User: The target is a two-component transcriptional regulator from Candidatus Kaiserbacteria, possibly just one domain of it: MNEEKKHILIVEDEPEIRAIYAHKLTDSGFSVLTAPSGKEGLAAALQHQPDLVLLDILMADLSGIEVLKQLRAHDEWGAHVPVILLTNVNPIEAMGEVIGKDVVDAMPTYYLVKASNDPSEVVAKISEVLAEPIT

The starting binder is a nanobody: QVQLVESGGGLVQAGGSLRLSCAASGFSLRDLAVAWYRQAPGKEREWVAAIFGSIDITKYADSVKGRFTISRDNAKNTVYLQMNSLKPEDTAVYYCYVQWRRSYWGQGTQVTVSA

The predicted pose of the binder on its target:
Amino acid sequence: MNEEKKHILIVEDEPEIRAIYAHKLTDSGFSVLTAPSGKEGLAAALQHQPDLVLLDILMADLSGIEVLKQLRAHDEWGAHVPVILLTNVNPIEAMGEVIGKDVVDAMPTYYLVKASNDPSEVVAKISEVLAEPIT
Amino acid sequence: QVQLVESGGGLVQAGGSLRLSCAASGFSLRDLAVAWYRQAPGKEREWVAAIFGSIDITKYADSVKGRFTISRDNAKNTVYLQMNSLKPEDTAVYYCYVQWRRSYWGQGTQVTVSA
């Protein structure tokens, strides 16, 4: 029996959306941390080093794109941690300015549009990413 | 078990074409953000192209825009980079890259474009 839960950080400034994902991820067997802003999300990610970060782009204080860039540049853990961007922002314009510019490997795992991905679909992708890979 | 394997590199004359493949095993490339990078001798690795999202949104570095096309075949669990109108400055080792459970790089495939 695997006794260690995977830890998810949700960075989302909309309290209702944040609560929906926290509830569904907890029910799916994850240990969940939440942050209501970009700056708090970045700080929590670096402090707690979760197994995955679910990250919105549009936040007033620090955008999720900037959080991702700073996370990837910070240390070895940050360079590798899975990040799922979940947002209504057009991914082509947002990602084109991040990828291949000033931050090597500032790639998310998935870029998911909220309107196109219900919470159960997002949780399924998180589960797939965090499934045990080997013996 | 988790592996990315690039293939399709080779020697080609300027103006020619090559198609690179990045095949994944041990995980699915479906909907995953996948990028191609390249590294010329003595230079930093640079981003070339990326594909992401369920509708296969694509982005390209300015240096390859209009000449290179990234695409995905989910049935073969493979991402392609079609490189047309190749120039000597495209000479490099090309790597595919994903951020999945962690960062994964392929081992690279050499592309050499002669004048």

How does it sit?

Advisor: All structures and outcomes here are computed by modelling the interface, and none is measured. Numbering runs sequentially along each chain, without an antibody scheme.

The binder's CDR1 lies along target residues Met107 to Tyr110, and its Asp31 forms a salt bridge with target Lys125. CDR2 and framework Trp47 cover a largely hydrophobic patch that includes target Met95 and Ile99. CDR3 reaches the target's Arg72, His80 and Thr109.

User: The first trial is S103G. Binder Ser103, in CDR3, rests against target His80 and hydrogen-bonds to it. Which way does predicted affinity shift?

Advisor: Neither way; it likely stays about the same. Glycine only grazes His80, which suggests the hydrogen bond is dispensable. The starting design remains the parent, the best so far and the basis for the next substitution.

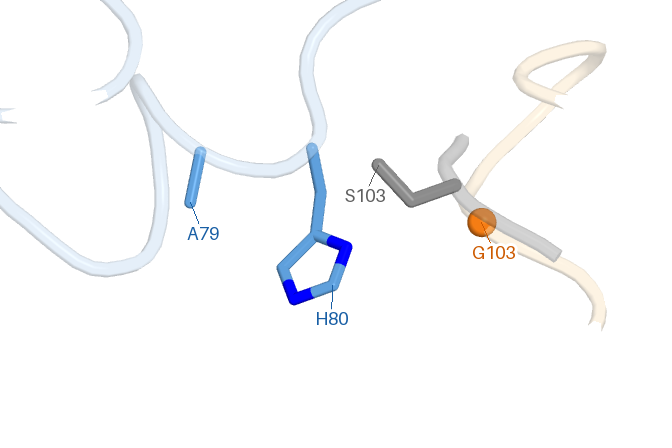
S103G beside target Ala79 and His80, with the old side chain gray, the new one orange and target residues blue. Here and below, any dashes link polar atoms that lie close in one sampled model; some don't hold up in repeat predictions, and the text doesn't count them.

User: Binder Ala35, in CDR1, sits against target Met107. Would A35F be a step backward?

Advisor: Yes, predicted binding worsens sharply, so Ala35 stays. No reliable binding pose emerges, leaving no contacts to interpret. A phenyl ring may simply not fit where a methyl group meets Met107.

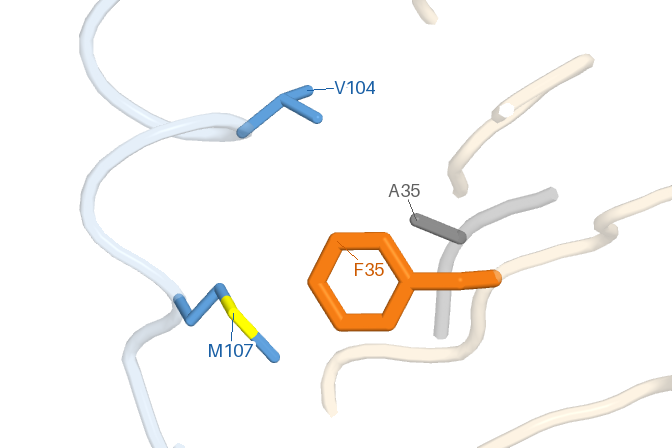
A35F with target Val104 and Met107.

User: S103L replaces the serine that bonds to target His80. Describe the predicted consequence.

Advisor: Decline, and a steep one. The complex has no dependable pose, and the parent keeps Ser103. Since glycine is tolerated, leucine's bulk is a likelier cause than the missing hydroxyl.

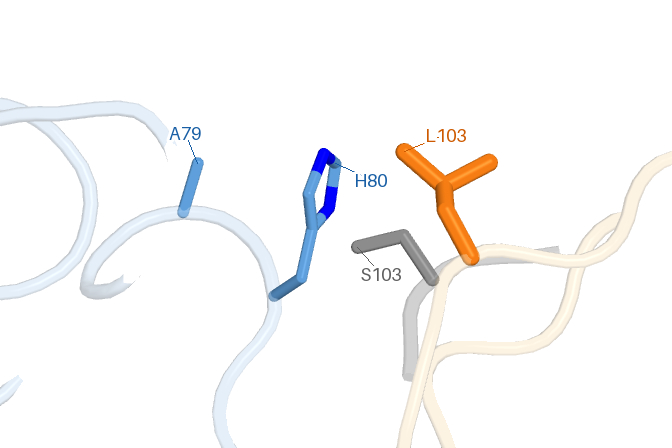
S103L with target Ala79 and His80.

User: Quick question: binder Phe52, in CDR2, lies on target Met95 and Ile99. Does F52P make it bind better?

Advisor: No, it is predicted to bind worse, and Phe52 stays. Proline keeps Met95 but loses Ile99, which binder Ala50 now touches. Other contacts also go, including binder Ala33 against target Pro108. Proline probably covers this hydrophobic patch less well and may distort the loop.

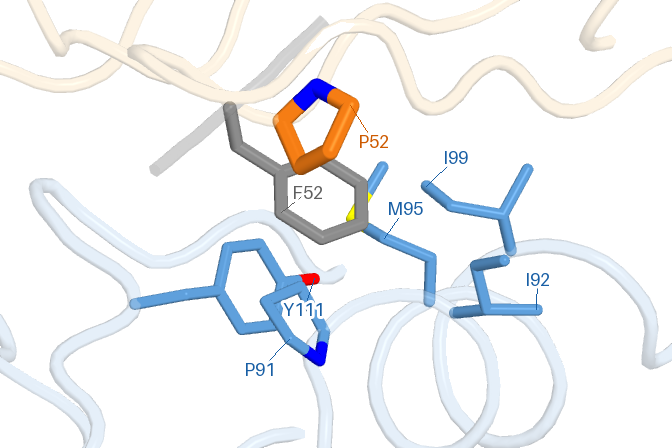
F52P with target Pro91, Ile92, Met95, Ile99 and Tyr111.

User: Binder Tyr97, in CDR3, leans on target Met107. True or false: relative to the parent, Y97A would favor binding.

Advisor: False; it is predicted to disfavor binding, so Tyr97 stays. Alanine makes no lasting contact with the target. Aromatic rings pair well with methionine, and removing this one likely leaves Met107 less covered.

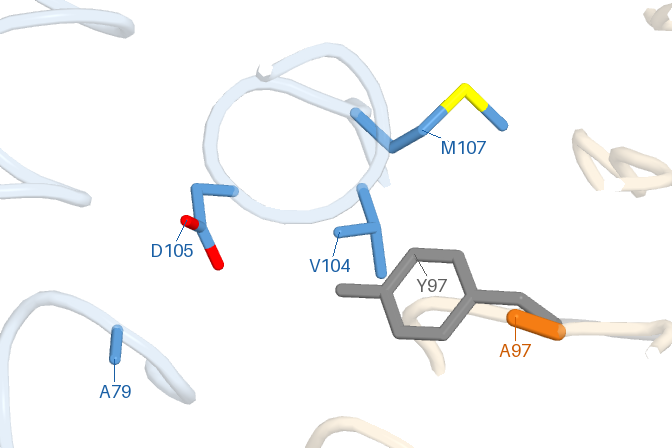
Y97A with target Ala79, Val104, Asp105 and Met107.

User: Binder Leu32, in CDR1, touches target Thr109 and Tyr110. True or false: L32R would cost some binding.

Advisor: True, predicted binding drops, and Leu32 stays. Arginine keeps Tyr110, hydrogen-bonds to it and forms salt bridges with target Glu128 and Glu132, but leaves Thr109. Exposed salt bridges often yield little because water competes for the charges, so they may not repay the loss of leucine's fit.

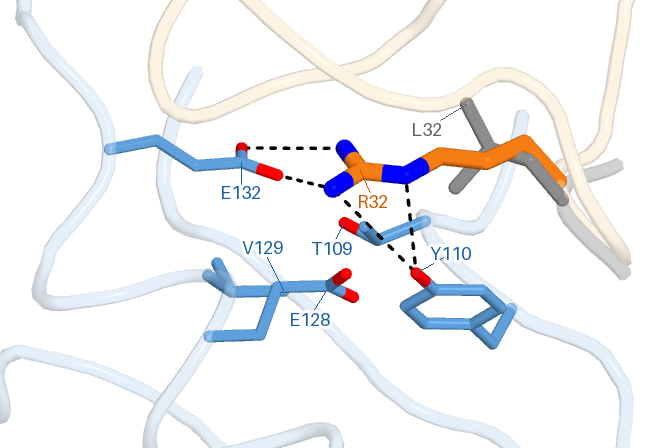
L32R with target Thr109, Tyr110, Glu128, Val129 and Glu132.

User: Binder Trp100, in CDR3, hydrogen-bonds through its backbone to target Thr109. Predict the direction in which W100Q shifts affinity.

Advisor: Downward; affinity likely falls a long way, and Trp100 stays. Glutamine loses that bond and only brushes the target's His80, Pro82, Thr109, Val129 and Glu132. A backbone bond needs no particular side chain, so the large ring may be what holds the loop in position.

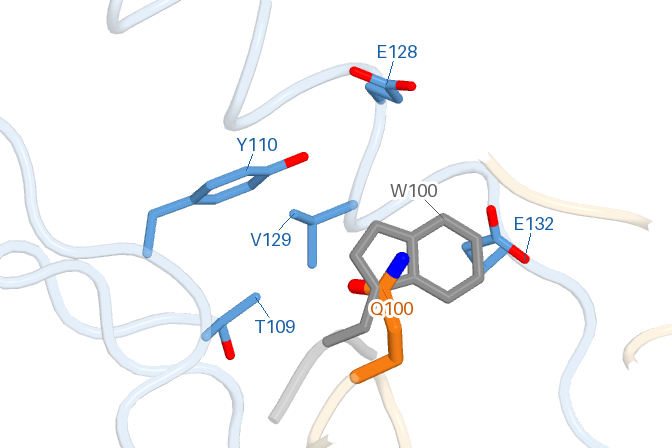
W100Q with target Thr109, Tyr110, Glu128, Val129 and Glu132.

User: Binder Ser28, in CDR1, just skims target Glu128. Would S28E be a step backward?

Advisor: No, the prediction is more like standing still, and the parent is unchanged. Glutamate finds no stable partner. Elsewhere, binder Arg102 gains a hydrogen bond to target His80, while binder Gln99 loses its backbone bond to Thr109. Position 28 seems peripheral enough for the new charge to avoid Glu128.

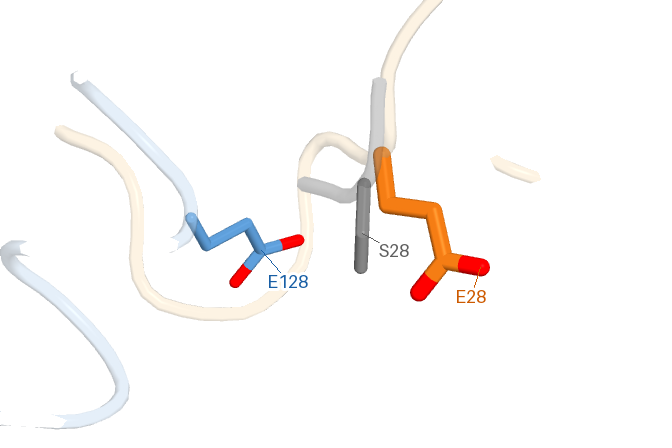
S28E with target Glu128.

User: Binder Ala33, in CDR1, touches target Pro108 and shares a backbone-to-backbone hydrogen bond with Thr109. What is the predicted effect of A33V?

Advisor: Negligible, so the parent keeps alanine. Valine preserves both interactions and also reaches target Met107 and Tyr110. It apparently fits, but the extra hydrophobic contact brings no clear benefit.

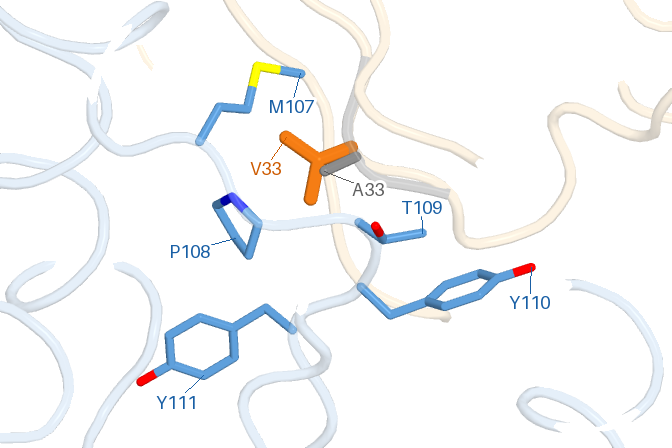
A33V with target Met107, Pro108, Thr109, Tyr110 and Tyr111.

User: Binder Arg101, in CDR3, rests on target Pro133. Does R101S make it bind better?

Advisor: Yes, predicted binding goes up, and the R101S design becomes the parent. Serine settles against target Val129 and Glu132 and hydrogen-bonds to the latter. The short side chain may let the loop sit closer to that helix, outweighing the contacts lost between binder Ile57 and target Ile92 and between binder Arg102 and target His80.

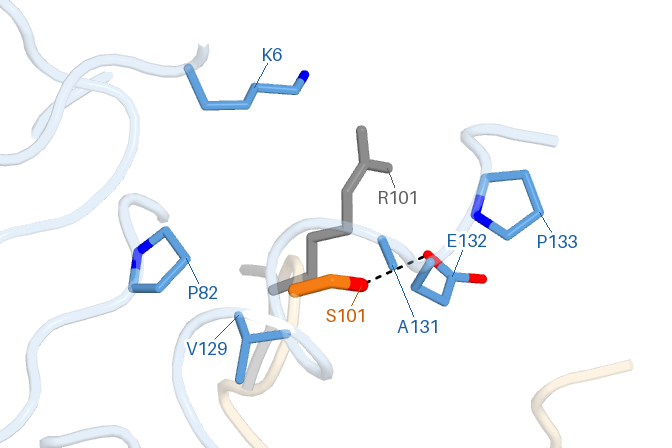
R101S with target Lys6, Pro82, Val129, Ala131, Glu132 and Pro133.

User: In this parent, CDR3's Gln99 touches target Arg72 and His80, hydrogen-bonds to the His80 backbone and bonds through its own backbone to Thr109. True or false: Q99N would favor binding.

Advisor: True, by prediction, and Q99N joins R101S in the parent. Asparagine keeps those hydrogen bonds and adds side-chain bonds to Arg72 and Thr109. Being a carbon shorter, it probably places the same amide group better among these polar partners.

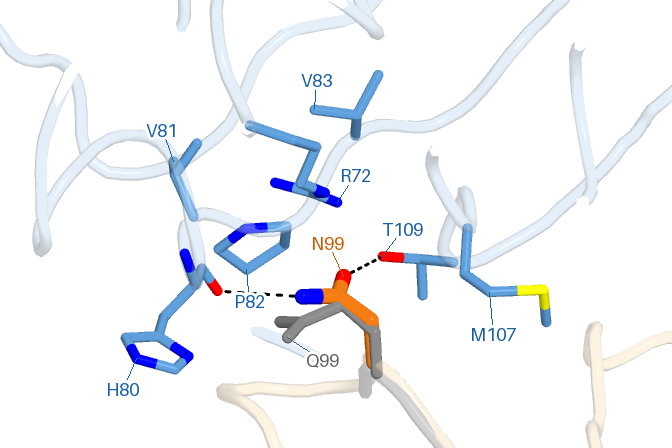
Q99N with target Arg72, His80, Val81, Pro82, Val83, Met107 and Thr109.

User: Binder Ala33 still touches target Pro108 and pairs with the Thr109 backbone. True or false: A33I would cost some binding.

Advisor: True, the model predicts a loss, and the parent stands. Isoleucine makes the same contacts as valine, but binder Asn99 loses its bond to target Arg72. The extra bulk may nudge the binder out of place, although valine's result comes from an earlier parent, so the comparison is imperfect.

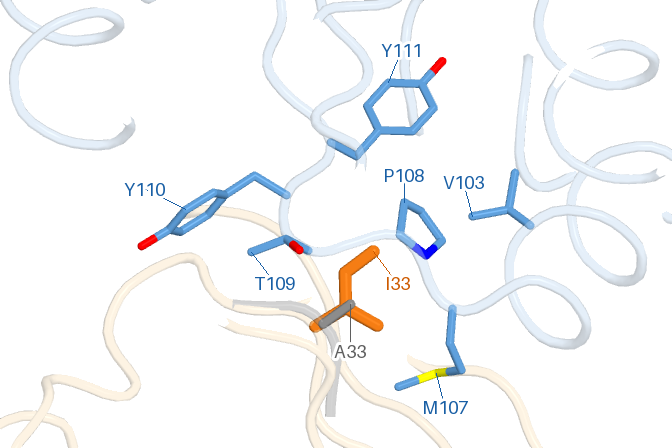
A33I with target Val103, Met107, Pro108, Thr109, Tyr110 and Tyr111.

User: A33Q replaces that same alanine beside target Pro108 and Thr109. Which way does affinity move?

Advisor: Downward; a large drop is predicted, so it is not carried forward. Glutamine reaches the backbone of target Val104 with a hydrogen bond and lies on Met107, but both the Pro108 contact and the backbone pairing with Thr109 disappear. Its length likely pulls CDR1 out of alignment, and binder Trp100's new contacts with target Tyr110 do not compensate.

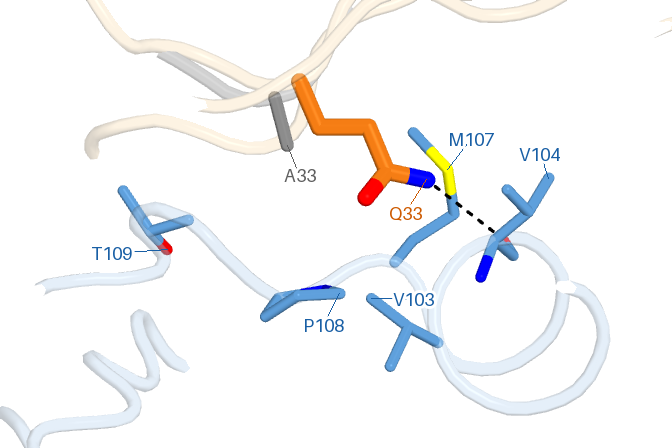
A33Q with target Val103, Val104, Met107, Pro108 and Thr109.

User: Would A33N, again replacing the alanine at target Pro108 and Thr109, be a step backward?

Advisor: No, it is a predicted step forward, and A33N enters the parent. Asparagine keeps the Thr109 pairing, hydrogen-bonds to the Pro108 backbone and nestles against Thr109 and Tyr110. In CDR2, Ile55 gains contact with target Tyr111, Ile57 with Ile99, and Lys59 bonds to the Ile99 backbone. A short amide seems to supply a polar bond that valine and isoleucine cannot, without glutamine's overreach.

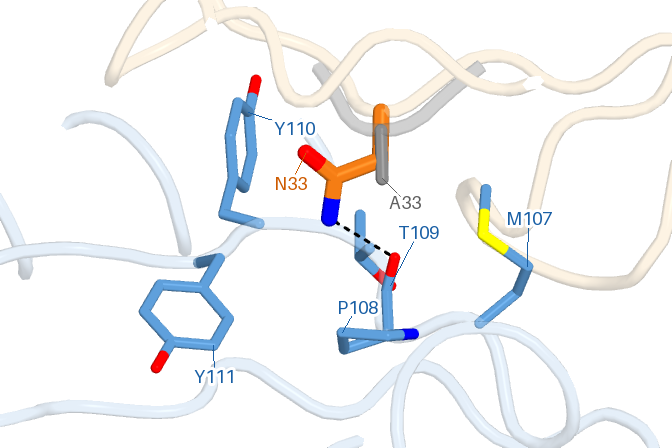
A33N with target Met107, Pro108, Thr109, Tyr110 and Tyr111.

User: Binder Ala50, in CDR2, makes glancing contact with target Met107. Give the predicted consequence of A50D.

Advisor: Decline, by a wide margin, so Ala50 stays. Aspartate only grazes target Val104 and Met107. Binder Ile57 and Lys59 let go of target Ile99, and Asn33 leaves Tyr110. An unpaired charge beside hydrophobic residues is costly to strip of water, which probably unsettles this side of the interface.

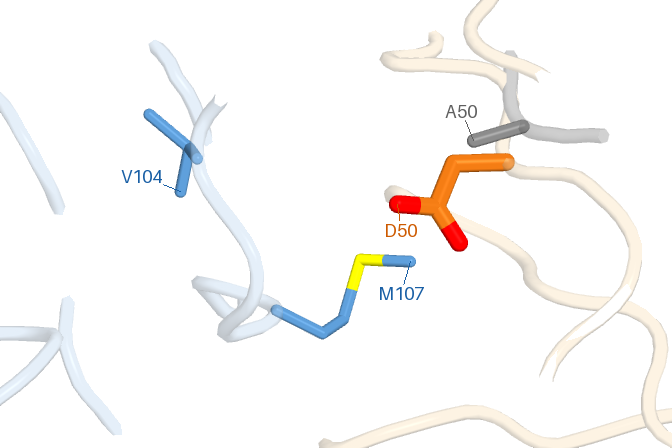
A50D with target Val104 and Met107.

User: Which design is best overall?

Advisor: The one carrying R101S, Q99N and A33N, which has a confidently modelled interface and is predicted to bind far better than the start: QVQLVESGGGLVQAGGSLRLSCAASGFSLRDLNVAWYRQAPGKEREWVAAIFGSIDITKYADSVKGRFTISRDNAKNTVYLQMNSLKPEDTAVYYCYVNWSRSYWGQGTQVTVSA

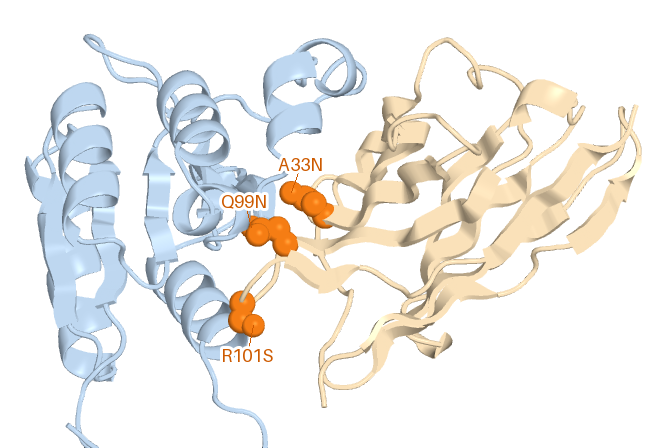
The whole final complex, with the target pale blue, the binder pale orange and side chains that differ from the start as orange spheres.

User: What does this target want from a binder?

Advisor: The predictions favor short polar side chains around the target's Pro108 and Thr109. Binder Asn33 bonds to the backbone there, and Asn99 links Thr109 with Arg72 and His80. They also favor serine over arginine at binder position 101, which in the final model touches target Val129 without the earlier bond to Glu132.

Around that polar center, they favor hydrophobic cover: binder Leu32 and Trp100 on target Tyr110, Tyr97 on Met107, and Phe52 on the patch spanning Ile99, Val103, Val104 and Tyr111. The salt bridge from binder Asp31 to target Lys125 persists, though no trial tests it.

They disfavor bulk at binder positions 35 and 103, isoleucine or glutamine at 33, arginine at 32, aspartate at 50, and giving up the aromatic rings at 52, 97 and 100.